The target is a cytochrome c from Hyphomonadaceae: MDNGMTPAEQVKAREAQFKKMGKAFKTISDQLKASEPDVAAIQAAAASVPVESAGLADWFPAGSGPESGVKTDALPAIWEQPDLFAEKIADFRAASDALATTAEGGDISAIGAAFGTTGGTCKSCHEKFREDD
The binder is a nanobody, numbered sequentially along its chain, and its starting sequence is the first template: QVQLQESGGGLVEAGGSLRLSCLGSGLDPLLDRMGWFRQAPGKEREFVASIRWLSGRTNYADSVKGRFTISRDNAKNTVYLQMSSLKPEDTAVYYCAGIDLFREKVWGQGTQVTVSS

Predicted structure:
Amino acid sequence: MDNGMTPAEQVKAREAQFKKMGKAFKTISDQLKASEPDVAAIQAAAASVPVESAGLADWFPAGSGPESGVKTDALPAIWEQPDLFAEKIADFRAASDALATTAEGGDISAIGAAFGTTGGTCKSCHEKFREDD
Amino acid sequence: QVQLQESGGGLVEAGGSLRLSCLGSGLDPLLDRMGWFRQAPGKEREFVASIRWLSGRTNYADSVKGRFTISRDNAKNTVYLQMSSLKPEDTAVYYCAGIDLFREKVWGQGTQVTVSS
């Protein structure tokens, strides 16, 4: 995303977006474990993920990686293998859309399955493109 | 609710071996990896080893490379730490941890390992 931001601003912006998604995922996970799930909370959280992640492909502009000197967990592979990165983004986007749609039905078992699928796309992407601890 | 229960600690002579187990229940769909940490008296808790839940890829602290092996048994929801060539400096409480996609950790209660000279 080349909107006049410095690399430090770009990294901070994408970290903030990932934190928003993380909060939504944590809400879903906690409610799926609850004895009396709050279905409305699950539905709201699931619906927010596609909206909050709509710009995901743009969060990693050239020059915002480790080469910038700014601390980031983003690995150089993002810019070295852009087709694979785009494929992982597409997998996540499709899974998160399906989760949002499934959540509208309120079936906790179906939501759990869709949530697991969505989490798997996150892990698959992170295997190649995110620095370990 | 996620719960982790360690077992297998005890007293062992230097040069000996010990196998720790960590049984998980209620594992979070966001679980990324499982790991072992340790804390000696008066010191900070330190990383020992981790294993990615799906891929099985492992990572080790330099101080234990070649002596410790982490593994998992998917059917039993259990992670193991095989410790060999133990030294008195390996004496610590060993904690199992579940680490999610956002690097938040859930801890077990710990198991004491004591290595005598």
Both the structures and the effects on binding described here are computed, plausible estimates from a predictive model that no experiment has tested.

In the first round, D32E in CDR1, when placed in the template, is predicted to shift binding to the target favorably. Asp32 of the binder only grazes the target's Lys123 and Arg130. Glu32 hydrogen-bonds to and packs against the target's His126, and it forms a salt bridge with Arg130. Binder Leu101 also gains packing on His126. The likely reason is reach: glutamate keeps the negative charge but carries it on a longer side chain. D32E enters the template.

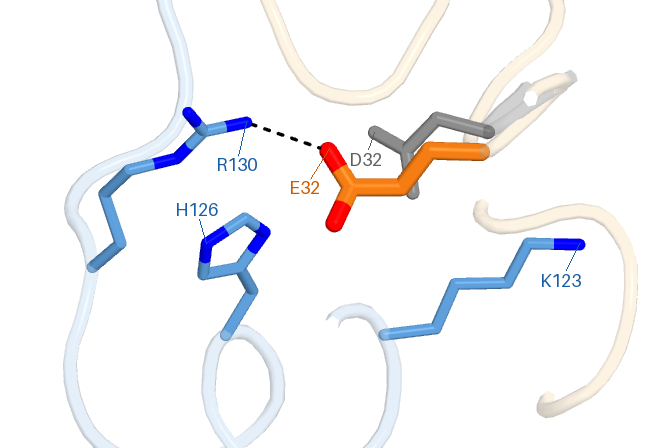
Close-up of D32E, with the old side chain in gray, the new one in orange and the target's Lys123, His126 and Arg130 in blue. In every panel, a dashed line is a polar contact in that particular model; the text goes by what most predictions agree on, which may be fewer bonds.

The second round tests L30T, also in CDR1, and the substitution is predicted to make the binder bind the target about as well as before. Leu30 packs on the target's Phe25, Ser29 and Phe115, whereas Thr30 keeps only the contact with Phe115. The smaller, more polar side chain gives up greasy surface, yet the prediction shows no clear cost, and the contacts do not explain why. The template stays as it is.

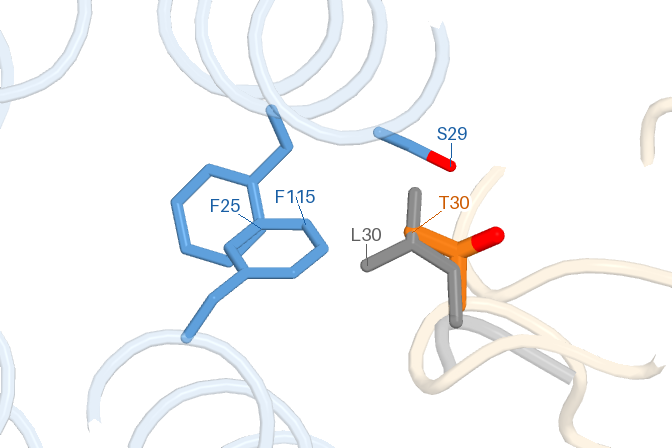
Close-up of L30T beside the target's Phe25, Ser29 and Phe115.

In the third round, L30K in CDR1 and R103M in CDR3 are made together, and the pair is predicted to compromise affinity for the target severely. Binder Arg103 starts with salt bridges to the target's Asp73 and Asp133 and a hydrogen bond to the backbone of Glu131, while Leu30 sits against Phe25, Ser29 and Phe115. The model cannot place the variant reliably, so its new contacts are unknown. Methionine has no charge to offer the target's acids, which probably hurts, but the share due to Lys30 cannot be separated. The template is kept.

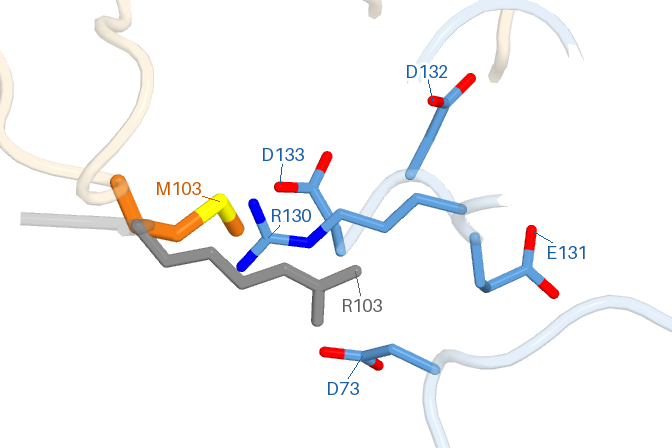
Close-up of R103M near the target's Asp73, Arg130, Glu131, Asp132 and Asp133.

For the fourth round, calculations indicate that E32H in CDR1 and I99G in CDR3, made together, strongly disfavor complex formation with the target. Glu32 brings its contacts with the target's His126 and its salt bridge with Arg130; Ile99 has only a marginal contact with Asp133. No trustworthy placement emerges for the variant. Histidine lacks the negative charge that pairs with Arg130, a plausible part of the loss, though the effect of Gly99 is not isolated. Neither substitution is carried forward.

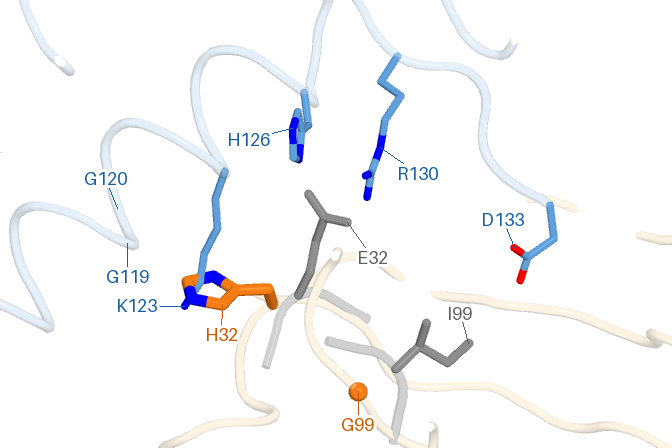
Close-up of E32H and I99G, laid onto the earlier design's pose, with target residues including Lys123, His126, Arg130 and Asp133.

The fifth round combines E32D in CDR1 with R103G in CDR3. Once both are made, the binder is expected to grip the target far more loosely than the template does. The first substitution restores the shorter acid of the starting design, and the second removes the entire side chain that bridges to the target's Asp73 and Asp133. The variant's pose is again too uncertain to read. Loss of the positive charge at position 103 probably contributes, but the pair does not divide the blame. The template stands.

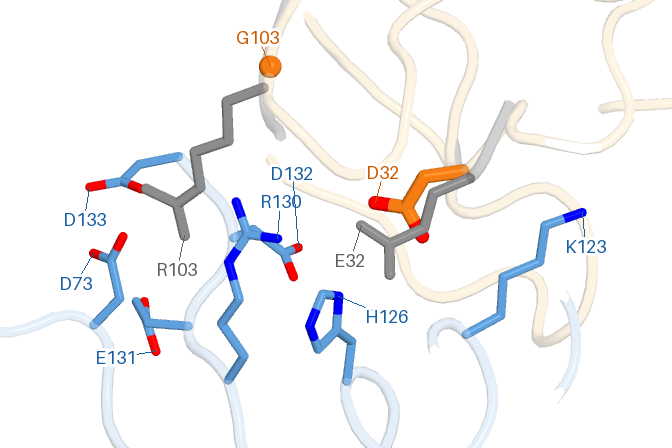
Close-up of R103G and E32D, with target residues including Asp73, His126, Arg130 and Asp133.

In the sixth round, P29I in CDR1 and L101R in CDR3 are engineered into the template together, and they are predicted to loosen binding to the target greatly. Pro29 packs on the target's Phe115 and Gly116, and its backbone hydrogen-bonds to Lys123. Leu101 packs on Cys122, Lys123 and His126, with a backbone hydrogen bond to Arg130. The model gives no dependable position for the replacements. Arg101 would bring positive charge to a patch that already holds Lys123 and Arg130, a likely source of repulsion, but Ile29 may also contribute. The pair is dropped.

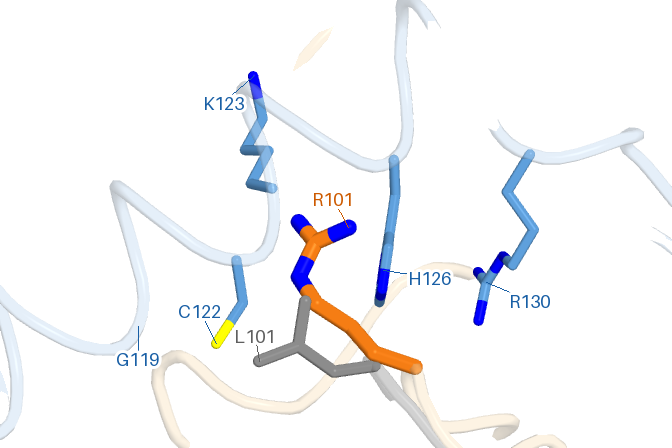
Close-up of L101R near the target's Gly119, Cys122, Lys123, His126 and Arg130.

In the seventh round, L31N in CDR1 and S55G in CDR2, when placed in the template together, are predicted to shift binding to the target favorably. Asn31 keeps the backbone hydrogen bond to the target's Lys123 that Leu31 makes. Gly55 loses the hydrogen bond from Ser55 to Glu127 and hardly contacts it. Elsewhere, binder Glu32 gains packing on Lys123, and Arg33 gains packing on Asp132 and a hydrogen bond to its backbone, while Arg103 loses packing on Asp73. The gains around Arg33 may outweigh the loss at position 55, but which substitution helps is unresolved. Both enter the template.

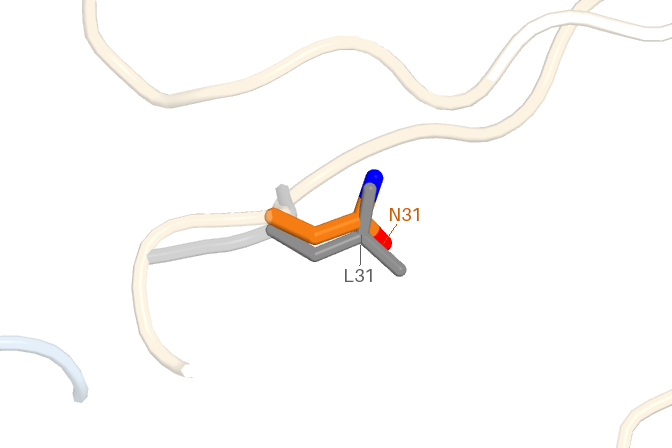
Close-up of L31N, with no target residue near enough to be drawn.

The eighth round enlarges two side chains, L30F in CDR1 and L54F in CDR2, and together they are predicted to make the binder bind the target worse. Phe30 still packs on the target's Phe25 and Phe115 and adds Thr118 and Gly119; Phe54 keeps Lys123 and Ser124 and adds Glu127. Yet binder Arg33 loses both its packing on Asp132 and its hydrogen bond to that residue's backbone, and binder Asn59 also leaves Asp132. The bulkier rings may gain local contact at the expense of these polar ones. The template is unchanged.

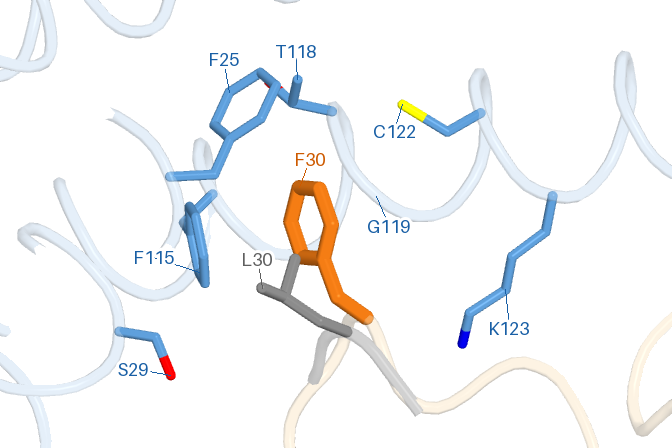
Close-up of L30F, with target residues including Phe25, Phe115, Thr118 and Gly119.

In the ninth round, R52N in CDR2 is predicted to compromise affinity for the target. Arg52 packs on the target's His126 and Glu127 and forms a salt bridge with Asp132. Asn52 hydrogen-bonds to and packs on Glu127 but no longer reaches Asp132. Binder Glu32 regains a salt bridge with Arg130, which does not rescue the prediction. A short, neutral side chain cannot replace arginine's charge beside these acids, and that probably explains the loss. Arg52 stays.

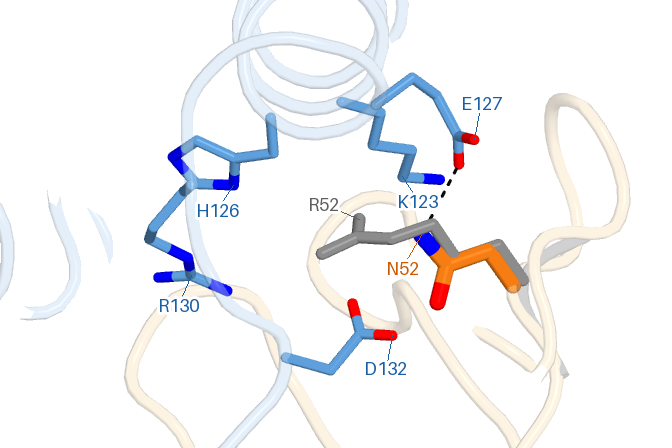
Close-up of R52N, with target residues including His126, Glu127 and Asp132.

For the tenth round, calculations indicate that R57H in CDR2 and E104D in CDR3, made together, favor complex formation with the target. Arg57 starts with a salt bridge to the target's Asp132 and hydrogen bonds to the backbone of Glu127 and Arg130, whereas His57 merely brushes Asp132. Asp104 preserves Glu104's salt bridge with Lys26. Elsewhere, binder Leu30 gains packing on Lys26 and Arg33 gains a salt bridge with Asp132, though Arg33 gives up its hydrogen bond to that residue's backbone. The new Arg33 salt bridge may help, but the contacts do not fully account for the gain or assign it to either substitution. Both are carried forward.

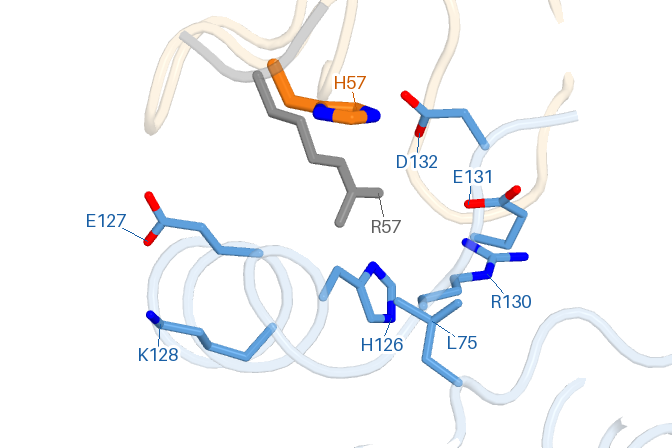
Close-up of R57H, with target residues including Glu127, Arg130 and Asp132.

The eleventh round pairs S50L in CDR2 with D100N in CDR3. Once both are made, the binder is predicted to grip the target far more loosely than the template does. Ser50 has only a faint contact with the target's Asp132, and Leu50 has none that lasts. Asp100 forms a salt bridge with Lys26, and Asn100 loses it. Binder Arg52 gains a salt bridge with Glu127 but loses packing on His126. Asparagine's missing negative charge is a likely factor, with Leu50's part unknown. The template remains.

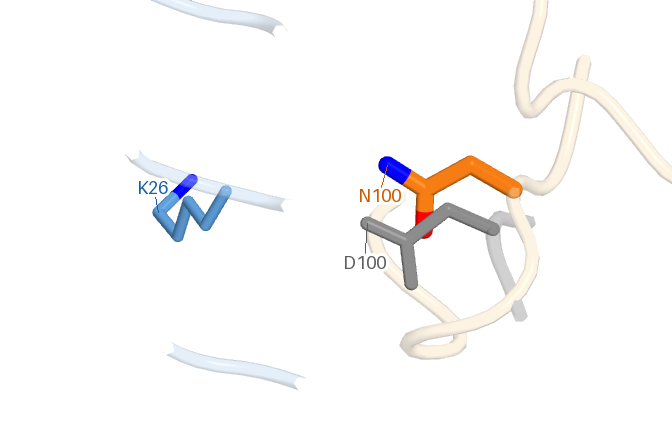
Close-up of D100N beside the target's Lys26.

In the twelfth round, L101F and D104T, both in CDR3, are engineered into the template, and the pair is predicted to loosen binding to the target. Phe101 packs on the target's Cys122, Lys123 and His126, more than Leu101 does, and keeps the backbone hydrogen bond to Arg130. Thr104, however, loses the salt bridge with Lys26, and binder Asp100 loses its own to the same lysine. Pro29's backbone bond to Lys123 also disappears. The lost charge pairing around Lys26 probably matters, although Phe101 is not cleared. Neither substitution is kept.

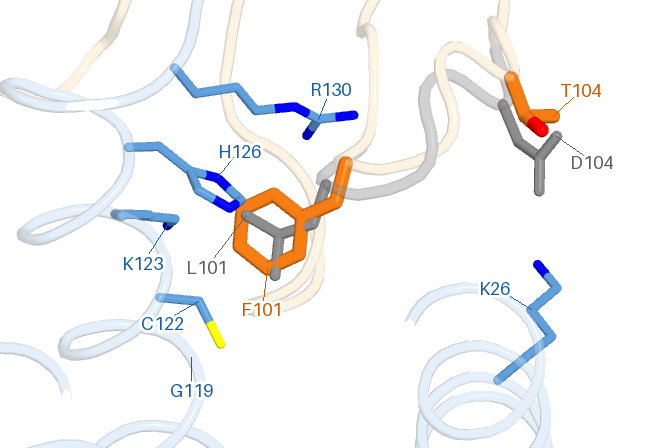
Close-up of L101F and D104T, with target residues including Lys26, Cys122, Lys123 and His126.

In the thirteenth round, G55D and H57K, both in CDR2, when placed in the template, are predicted to shift binding to the target strongly and unfavorably. Lys57 gains packing and a salt bridge with the target's Asp132, but Asp55 sits close to Glu127, another acid. Binder Arg33 loses its salt bridge with Asp133, and Arg52 its hydrogen bond to the backbone of His126. Repulsion between Asp55 and Glu127 is a reasonable suspect, though the pair leaves it unproven. The template is retained.

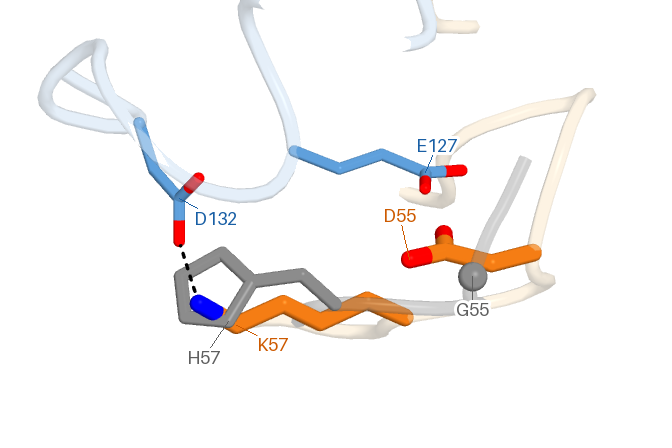
Close-up of H57K and G55D near the target's Glu127 and Asp132.

The fourteenth round returns to CDR2 with R52Y, which is predicted to make the binder bind the target much worse. In the current template, Arg52 forms a salt bridge with the target's Asp132, packs on His126 and hydrogen-bonds to the backbone of His126 and Arg130. Tyr52 still packs on His126, adds Glu127 and hydrogen-bonds to Asp132. Contact persists, but the positive charge is gone, which probably weakens the hold on this acidic patch. Arg52 is kept.

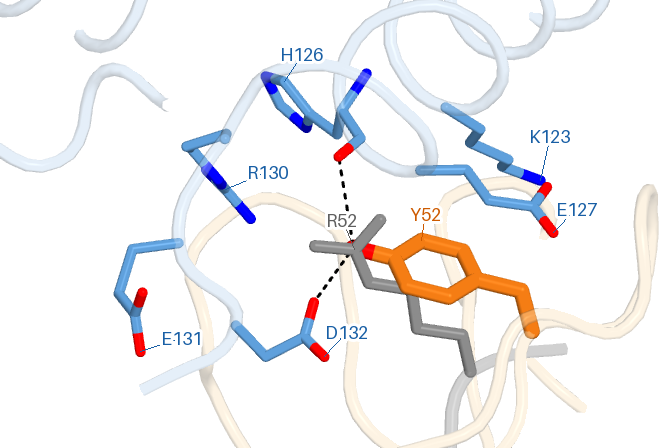
Close-up of R52Y, with target residues including His126, Glu127, Arg130 and Asp132.

In the fifteenth round, R52E in CDR2 and R103T in CDR3 together are predicted to compromise affinity for the target severely. The two arginines contribute salt bridges to the target's Asp132, from position 52, and to Asp73 and Asp133, from position 103. The variant cannot be positioned with confidence. Glu52 would set a negative charge near target acids and Thr103 offers no charge, so lost attraction is the likely cause, in unknown proportions. The template is untouched.

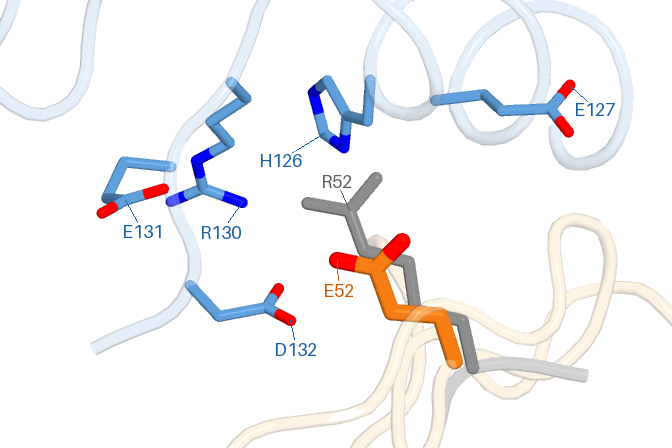
Close-up of R52E, laid onto the earlier design's pose, with target residues including His126, Glu127, Arg130 and Asp132.

For the sixteenth round, calculations indicate that L54A in CDR2 strongly disfavors complex formation with the target. Leu54 packs on the target's Lys123 and Ser124, while Ala54 has just a slight contact with Glu127. Binder Arg33 also loses its packing and salt bridge with Asp132. Alanine is probably too small to fill leucine's place. Leu54 stays.

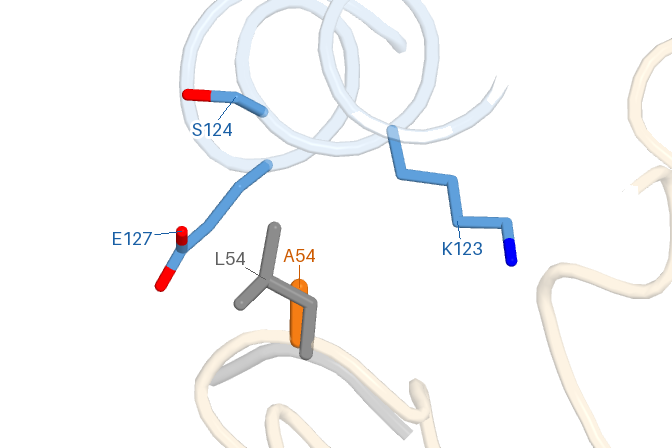
Close-up of L54A near the target's Lys123, Ser124 and Glu127.

The seventeenth round tests R33Y in CDR1. Once it is made, the binder is predicted to grip the target far more loosely than the template does. Arg33 forms salt bridges with the target's Asp132 and Asp133. Tyr33 packs on Asp133 and hydrogen-bonds to its backbone, but it carries no positive charge to pair with either acid, the probable reason for the loss. Arg33 is retained.

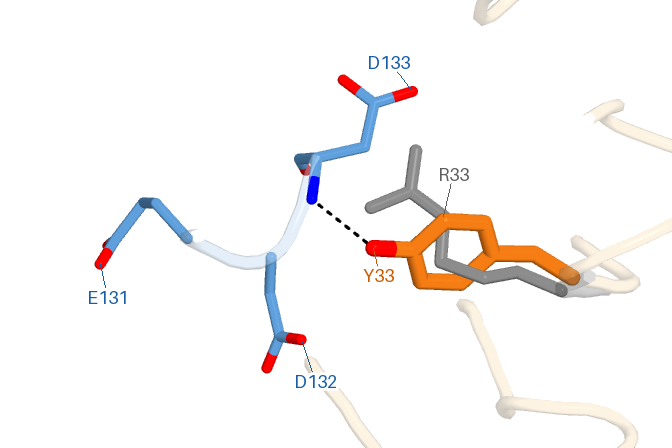
Close-up of R33Y near the target's Glu131, Asp132 and Asp133.

The best design overall is therefore the template from the tenth round, which carries D32E, L31N, S55G, R57H and E104D. It is predicted to bind far better than the starting nanobody, with moderate confidence in its modelled interface: QVQLQESGGGLVEAGGSLRLSCLGSGLDPLNERMGWFRQAPGKEREFVASIRWLGGHTNYADSVKGRFTISRDNAKNTVYLQMSSLKPEDTAVYYCAGIDLFRDKVWGQGTQVTVSS

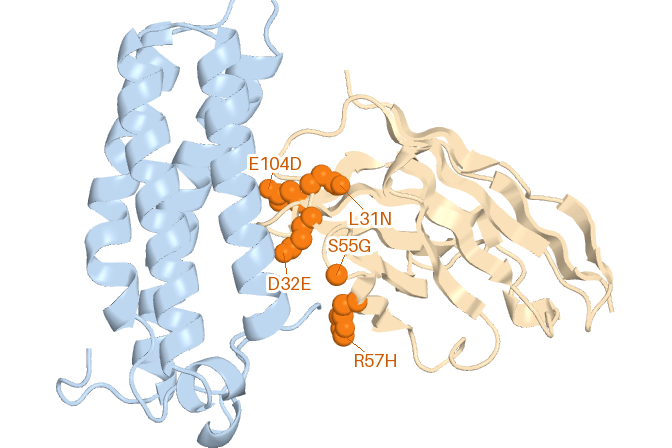
The whole final complex, with the target in pale blue, the binder in pale orange and the side chains that differ from the start as orange spheres.

For this target, the predictions favor positive charge facing the acidic stretch at Asp132 and Asp133. Arg33 and Arg52 have the clearest support, since neutral replacements tested alone lower predicted binding even when they keep some contact. Arg103 appears similarly important, but it was only ever changed alongside another residue. Glutamate suits position 32, where it reaches His126 and can pair with Arg130. Near Lys26, acids at positions 100 and 104 are favored, with aspartate acceptable at 104, though the evidence comes from paired changes.

Leucine is favored at position 54, where alanine is too little and phenylalanine, tested only in a pair, shows no benefit. Position 30 tolerates threonine, while lysine and phenylalanine appear only in losing pairs. Pro29 and Leu101 are best left alone, with the same caution about pairs. Asn31 keeps its backbone bond, and Gly55 and His57 are accepted despite weak contacts of their own. The changes to avoid are those that strip charge from the key arginines, set an acid near Glu127 or trade Leu54 for a smaller side chain.